# Minibinder design against a Cytophagales protein

The target is a type I restriction enzyme R protein N-terminal domain-containing protein from Cytophagales.

Target sequence: MQHLELPEFDHQIKKQDDKLWIFDILRKKYIFLTPEEFVRQNLIHYLIQYHHYPKALIKVETGLKYDKRQKRSDIVVYDRAGQIFLIIECKAMHIKIGQDTLEQVSAYNHVLKAQYIMVTNGQHYLVYATDHESKKYQLLDQIPTFPTVIH

Starting binder: QEEEEEDDDDESARKIRRIIKLIFLYFLLLAVKEYEKTGDEEEYAKEVTAIFKAYFILRRLFRKLVKKKKKKKQ

Folding the sequences together gives this model.
């Protein structure tokens, strides 16, 4: 399990009805600020600014595709061919990343067939490369590099 | 750019920013523990909001102090 040292990002925050809202640069709207949402928004900026992921290929998706019990808002990164490159499940900062993380990763991969799957709470992360032939997951020690070469 | 100079902090500034994050996390954990005990979503939301407000204020103040200190060194 790797440490994730997220930089401080300058978010647009507004107060409305005694609640805080954070601007989502992908969906172009203010989202209710929760610990989980803060992790998600920091991750989006981090991918763009530090890992140079193309902003246009990053989306926040609901998991409606396979099981409503596992529906959530996740970061999905597409490759330039339109296939799923990386899925990131963001958890609130206080939630431990642990053994049940692999069960969640496995459920995602059966349906979405992402090349990489990541789970993070903003302080730690696990990233797996998927091998659909062997159905094995290889734990990585870093966030994958987005391919810059277009085929 | 000048923003790179602000981020090129000494070890002390990086340590203080980490301490600020740890304090923020500590208070979030306290709010979560209280919520797990009471189930009071409204009180939880108020406490989390207050913790975020304090965190963003403290973060802003520290960045201003670092920027002022760099300006004096030049």
């Amino acid at each position: 399990m790797q440490h994730l040292e997220l930089p401080e990002f300058d978010h647009q925050i507004k107060k409305q009805d005694d609640k805080l809202w954070i601007f989502d640069i992908l969906r172009k709207k203010y989202i209710f600020l929760t610990p989980e949402e803060f992790v998600r928004q920091n991750l989006i900026h981090y991918l763009i600014q530090y890992h140079h992921y193309p902003k246009a290929l990053i989306k926040v998706e609901t998991g409606l595709k396979y099981d409503k019990r596992q529906k959530r808002s996740d970061i999905v990164v597409y490759d330039r061919a339109g296939q799923i490159f990386l899925i990131i499940e963001c958890k609130a900062m206080h939630i431990k990343i642990g053994q049940d993380t692999l069960e969640q990763v496995s459920a995602y991969n059966h349906v979405l067939k992402a090349q990489y799957i990541m789970v993070t709470n903003g302080q730690h992360y696990l990233v797996y490369a998927t091998d659909h032939e062997s159905k094995k997951y290889q734990l990585l020690d870093q966030i994958p590099t987005f391919p810059t070469v277009i085929h | 750019q000048e923003e790179e100079e602000e981020d090129d902090d000494d070890e002390s500034a990086r340590k203080i920013r980490r301490i600020i994050k740890l304090i923020f996390l500590y208070f979030l954990l306290l709010a979560v523990k209280e919520y797990e005990k009471t189930g009071d979503e409204e009180e939880y939301a108020k406490e989390v909001t207050a913790i975020f407000k304090a965190y963003f204020i403290l973060r802003r103040l520290f960045r201003k102090l670092v920027k002022k200190k760099k300006k004096k060194k030049q």

All structures and binding outcomes here are computational predictions, and none comes from an experiment.

## The first helix and target M93 and H94

Is binding lost with L25I? Yes, predicted binding falls far below that of the current lead, here the starting binder. L25, in the first helix, rests against target M93, but the mutant has no reliable docked structure. Isoleucine branches closer to the backbone than leucine, which may spoil the fit in this background.

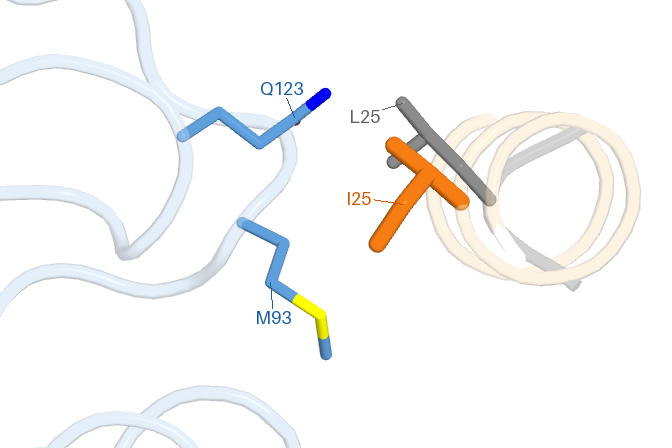
L25I is overlaid on the earlier pose near target M93 and Q123, with the old side chain gray, the new one orange and target residues blue. Dashes in these pictures mark polar contacts in a single prediction; a bond that most other predictions lack is treated as absent in the text.

Is binding impaired by V32Q? Yes, the prediction is much worse. V32, further along the first helix, lies against target H94, and with glutamine no convincing complex forms. A longer, polar side chain probably suits the histidine ring less well than compact valine.

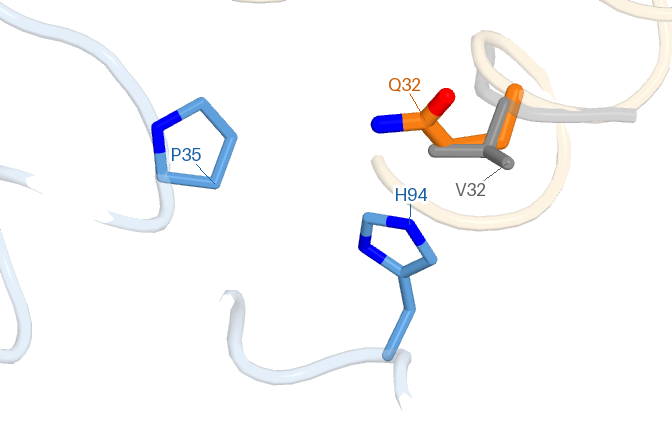
V32Q is overlaid on the earlier pose beside target P35 and H94.

If only improvements are worth keeping, does E11P/L25I/K53I qualify? It does: predicted binding goes up, and this mutant becomes the current lead. I25 now reaches target H94 and Q123 as well as M93, while binder L28 shifts from M93 to target P35. In the second helix, I53 keeps the contact with target L20 and removes a positive charge from beside target K15. Position 11 has no lasting contact either way.

Relief of charge repulsion is a plausible explanation, though K53I is never tried alone. Since L25I by itself fares badly, its effect evidently depends on the accompanying mutations.

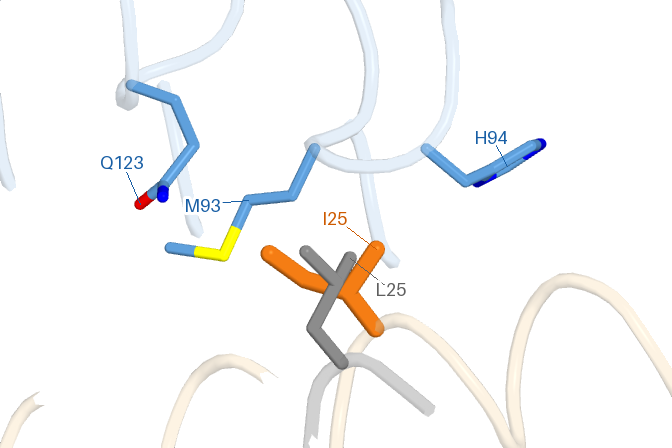
L25I is shown with target M93, H94 and Q123.

## The second helix and the rim of the site

Is it correct that R18Y/K21R/F52W outperforms the current lead? No, it is predicted to underperform by a wide margin, with no dependable binding pose. In the lead's first helix, R18 has no stable contact and K21 only grazes target L6, M93 and Q123. F52, in the second helix, nestles among target L20, L33, T34, P35 and F38. Tryptophan may be too bulky there, but the other mutations could also contribute.

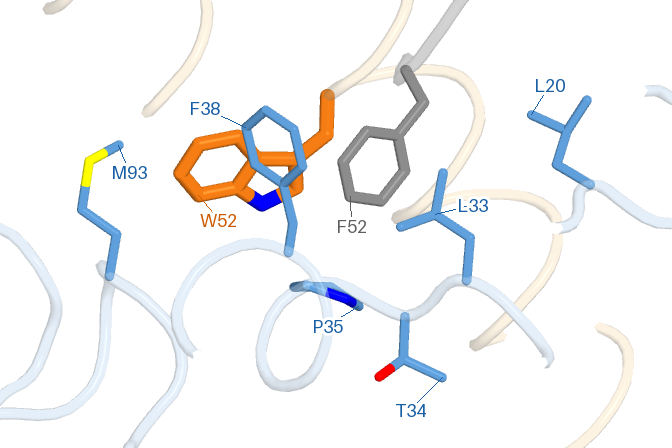
F52W is shown among target L20, L33, T34, P35, F38 and M93.

Does T49V favour or disfavour binding? It favours predicted binding and joins the current lead. Both residues sit against target L20 from the second helix. Valine is about the size of threonine but has a methyl in place of the hydroxyl, which probably makes it a better partner for leucine. A salt bridge also appears between binder R17 and target E8.

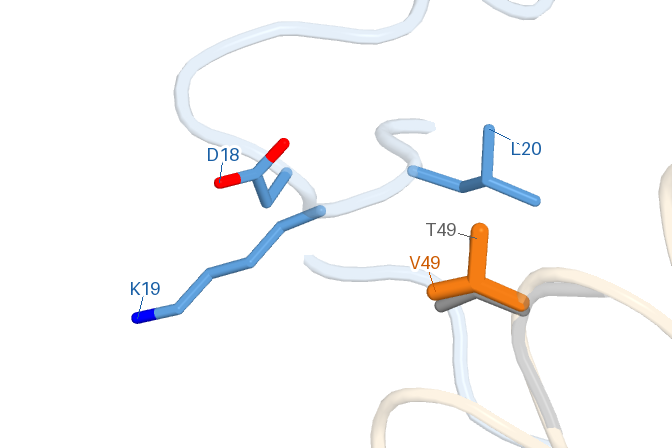
T49V is shown beside target D18, K19 and L20.

What happens to affinity with S12E/V32Q/R60K? Predicted affinity falls sharply, and the binder's placement becomes uncertain. S12 in the first helix and R60 in the second have no regular partners on the target, whereas V32 touches target H94. V32Q is damaging alone in the starting binder, making it the likeliest cause.

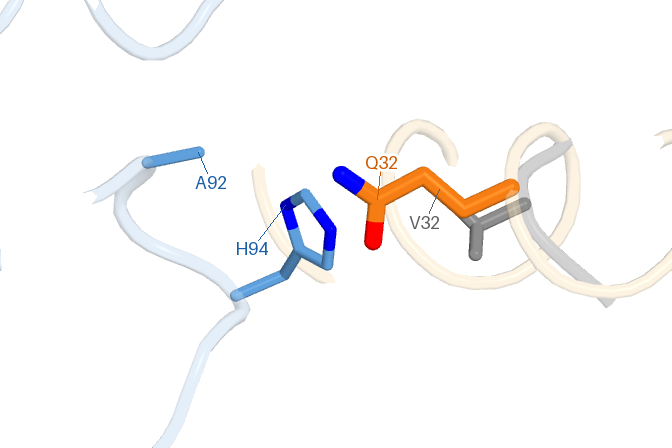
V32Q is overlaid on the earlier pose near target A92 and H94.

## The binder's outer positions

Is binding lost with F62L? Yes, predicted binding declines. Neither residue at this second-helix position holds a contact with the target, although the bridge from binder R17 to target E8 disappears. The contacts offer no clear explanation; the ring might help support the binder's own fold.

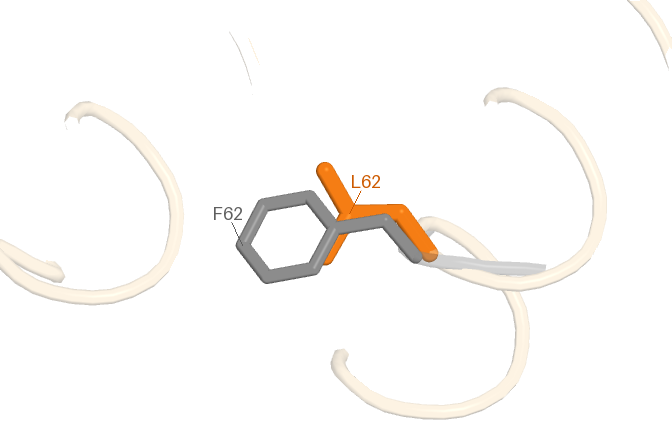
F62L is shown with no target residue close enough to draw.

Is binding impaired by D8E? No, it is preserved in the prediction, and the current lead stays. Binder D8, in the N-terminal loop, has no persistent contact, and the longer glutamate just brushes target P7 and Y50. Binder R17 loses its bridge to target E8 and binder F24 its contact with target F38, at no evident net cost.

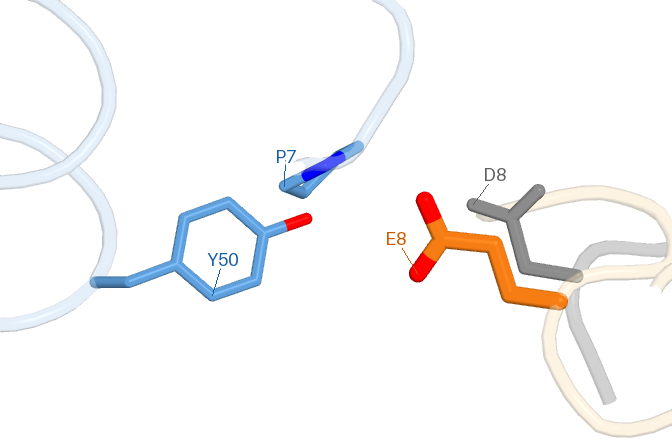
Binder mutation D8E is shown near target P7 and Y50.

Does I19L earn a place as an improvement? It does not, as predicted binding is flat. Neither side chain engages the target from this first-helix position, and both are hydrophobic. The same R17 bridge and F24 contact drop out, again with little consequence.

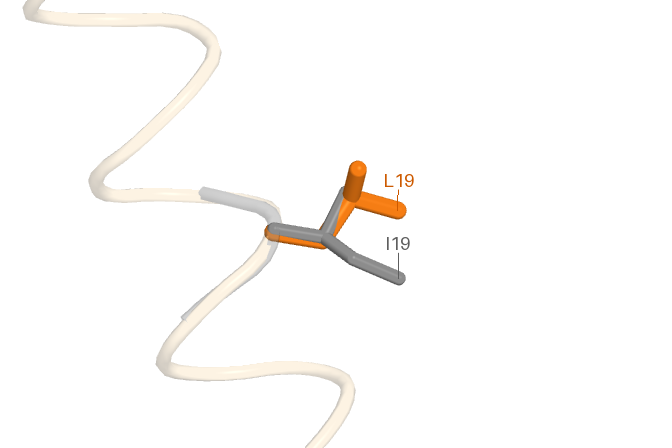
I19L is shown with no target residue nearby.

Is it correct that Q1N beats the current lead? No, computed performance is on par. The mutation shortens an amide side chain at the binder's N-terminus, where neither version holds on to the target. The R17 bridge to target E8 vanishes here too, so it seems fragile and is unlikely to explain the decline with F62L.

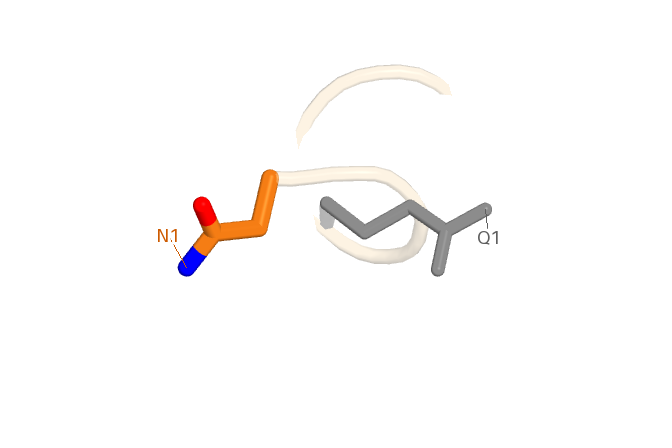
Q1N is shown with the old binder overlaid on the new pose and no target residue nearby.

## Both helices and target E8, F38 and M93

Does F24L/L28I/R59I favour or disfavour binding? It strongly disfavours predicted binding, leaving no trustworthy complex. In the lead's first helix, F24 lies on target F38 and M93, and L28 on target P35 and H94. From the second helix, R59 forms a salt bridge with target E8 and a hydrogen bond to the backbone of target F9. Isoleucine can make neither bond, but the reshaped hydrophobic face may share the blame.

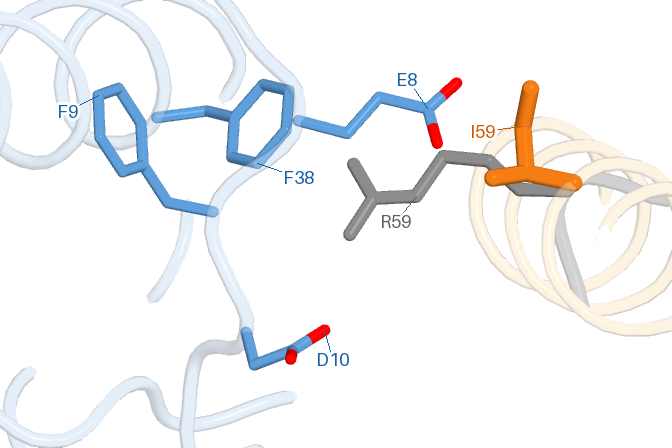
R59I is overlaid on the earlier pose beside target E8, F9, D10 and F38.

What happens to affinity with A13V? Predicted affinity holds steady, so the mutation is not kept. This first-helix position makes no sustained contact before or after, and the extra bulk apparently finds nothing to grip.

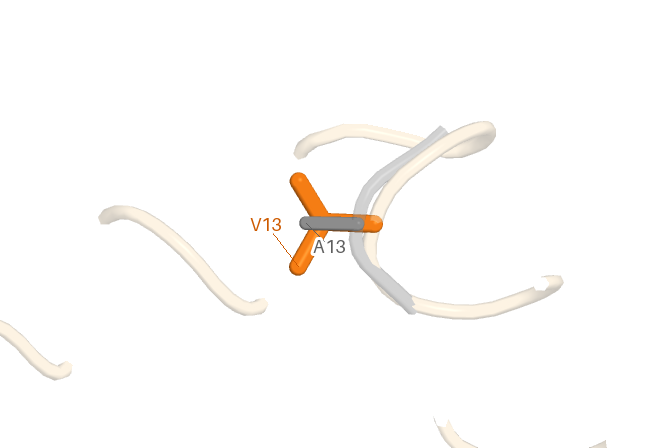
A13V is shown with no target residue in range.

Is binding lost with R17K/I25Q/F56T? Yes, predicted binding drops steeply, and no pose is convincing. In the lead, R17 pairs with target E8, I25 covers target M93, H94 and Q123, and second-helix F56 rests on target I13 and F38. Lysine keeps the charge, but the other mutations put polar groups into hydrophobic contacts, which is probably the greater cost.

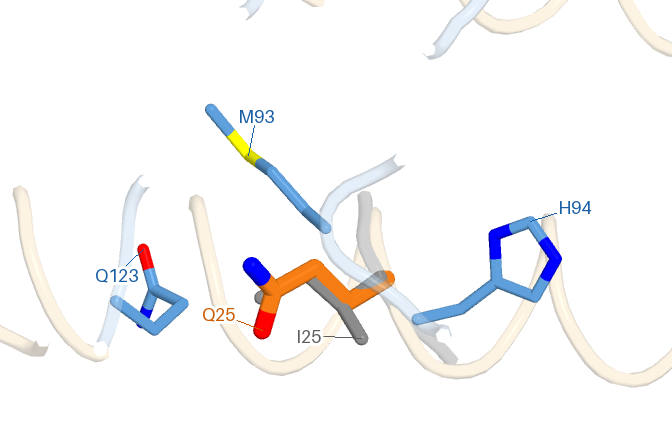
I25Q is overlaid on the earlier pose with target M93, H94 and Q123.

Is binding impaired by Q1N/R18K/E47N? No, modelled binding is about the same, and the current lead is retained. In that lead, R18 forms a salt bridge with target E5, which lysine does not maintain. Position 1 and second-helix position 47 remain without steady partners. The E5 bridge thus looks dispensable, perhaps because water competes well for exposed charges.

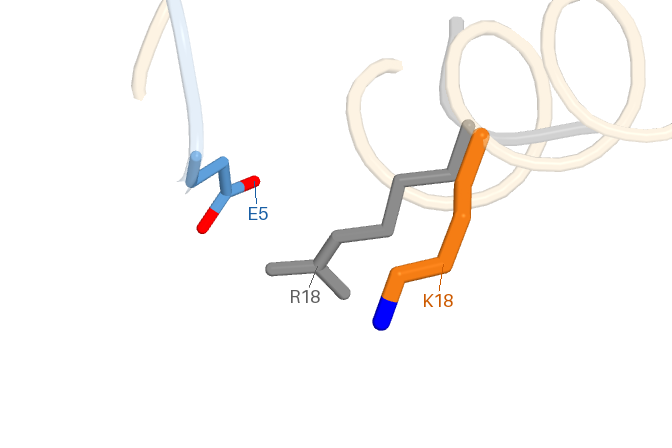
R18K is shown beside target E5.

## The hydrophobic face and its charged edge

Does K21G/L29M/F56I qualify as an improvement? It does not: predicted binding goes down heavily, without a reliable docking arrangement. In the lead, K21 skims the target, first-helix L29 touches target H94, and F56 meets target I13 and F38. Glycine may loosen the first helix, and isoleucine may not fill the space of an aromatic ring. Their effects cannot be separated from that of L29M.

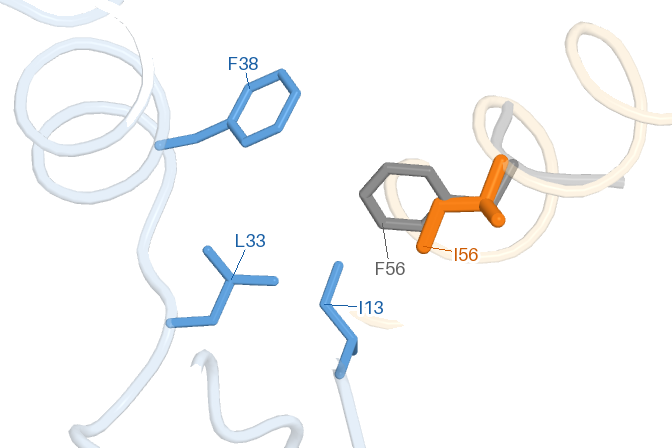
F56I is overlaid on the earlier pose near target I13, L33 and F38.

Is it correct that K21Y/F24L/I53M outperforms the current lead? No, it underperforms in the prediction. Y21 settles against target F38 and Q123, a closer engagement than lysine's. L24 keeps target F38 but loses M93, which binder L28 picks up, and M53 still meets target L20. Binder V48 loses target P35, and the bridge from R18 to target E5 goes. The new tyrosine contacts apparently do not offset the other changes.

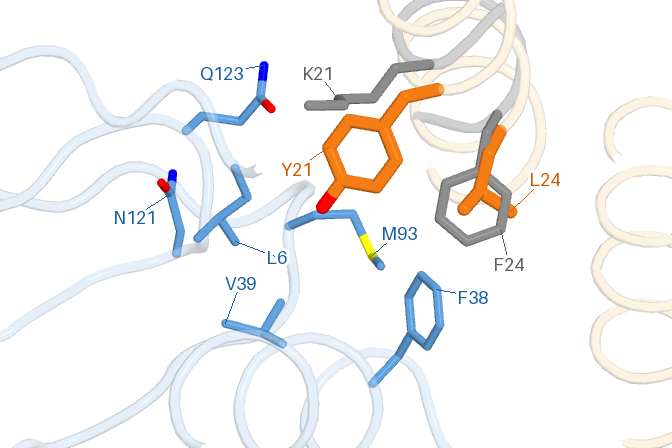
K21Y and F24L are shown with target L6, F38, V39, M93, N121 and Q123.

Does K21N/I25N/F52L favour or disfavour binding? It greatly disfavours predicted binding, and the complex is no longer well defined. Asparagine tends to destabilize helices, and at position 25 it replaces the hydrophobic contact around target M93. Leucine at 52 offers less surface to the patch around target L33, P35 and F38. Any of these changes could matter.

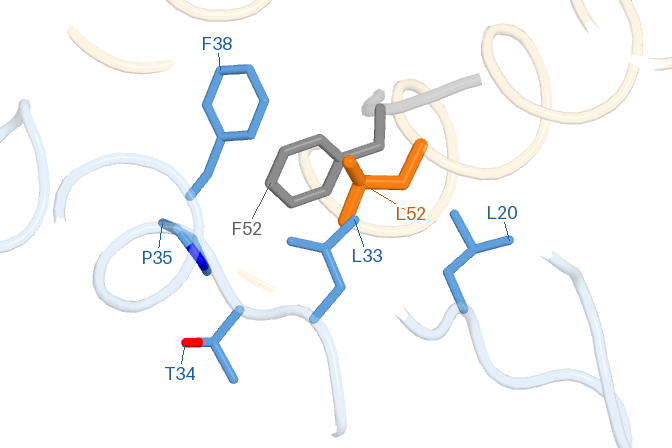
F52L is shown among target L20, L33, T34, P35 and F38.

What happens to affinity with R18H/R59I/R63L? Predicted affinity falls a long way, with no credible pose. In the lead, R18 pairs with target E5, R59 with E8, and second-helix R63 with E8 and D10. The mutations strip positive charge from opposite this acidic loop. Because losing the E5 bridge is tolerated in the R18K-containing mutant, positions 59 and 63 are the stronger suspects.

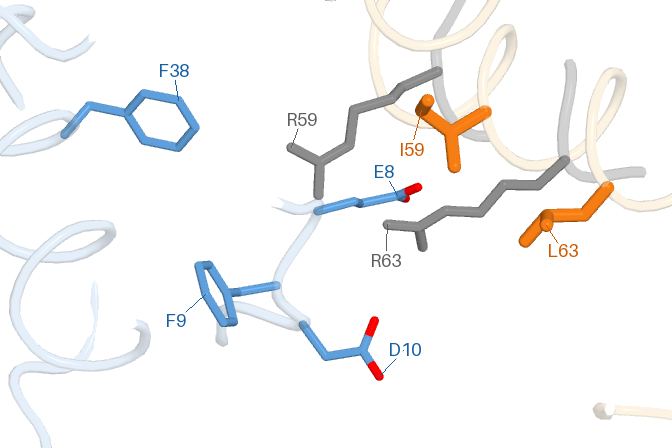
R59I and R63L are shown beside target E8, F9, D10 and F38.

Is binding lost with F56T? Yes, predicted binding declines drastically, and the binder finds no dependable placement. Small, polar threonine probably cannot replace the ring against target I13 and F38. This mutation alone is enough to do the damage, so it could account for the result with R17K/I25Q/F56T.

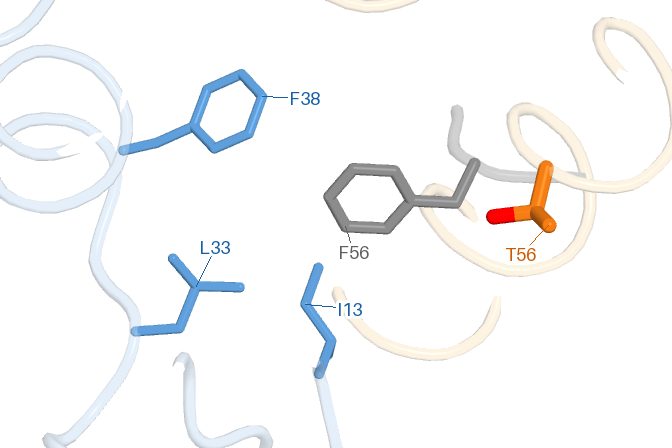
F56T is overlaid on the earlier pose near target I13, L33 and F38.

## What this target wants from a binder

The best design overall carries E11P/L25I/T49V/K53I. It is predicted to bind better than the starting binder, and its interface is modelled with confidence.

Final binder: QEEEEEDDDDPSARKIRRIIKLIFIYFLLLAVKEYEKTGDEEEYAKEVVAIFIAYFILRRLFRKLVKKKKKKKQ

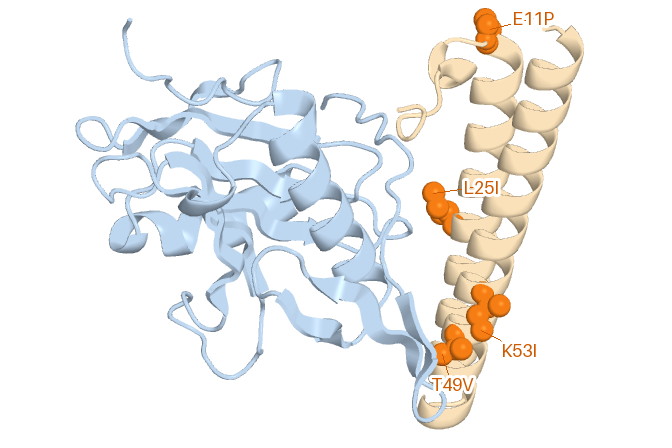
The final complex shows the target in pale blue, the binder in pale orange and the side chains that differ from the start as orange spheres.

The predictions favor a hydrophobic face spanning both helices. On the second, binder F52, Y55 and F56 gather around target F38, with V48 on target P35 and V49 and I53 on target L20. On the first, binder F24, I25, L28, L29 and V32 cover the region around target M93 and H94. Single mutations give the clearest support to valine at 32 and 49 and phenylalanine at 56, while I25 is favored only in combination.

At the edge, the predictions favor keeping binder R59 and R63 opposite target E8 and D10, though that evidence comes from combined mutations. The salt bridges from binder R17 and R18 appear less important.

Avoid polar replacements in the hydrophobic face and, probably, positive charge beside target K15. Be wary of resizing binder F24 or F52, and keep F62 despite its lack of target contact. Conservative changes at binder positions 1, 8, 13 and 19 bring no predicted gain.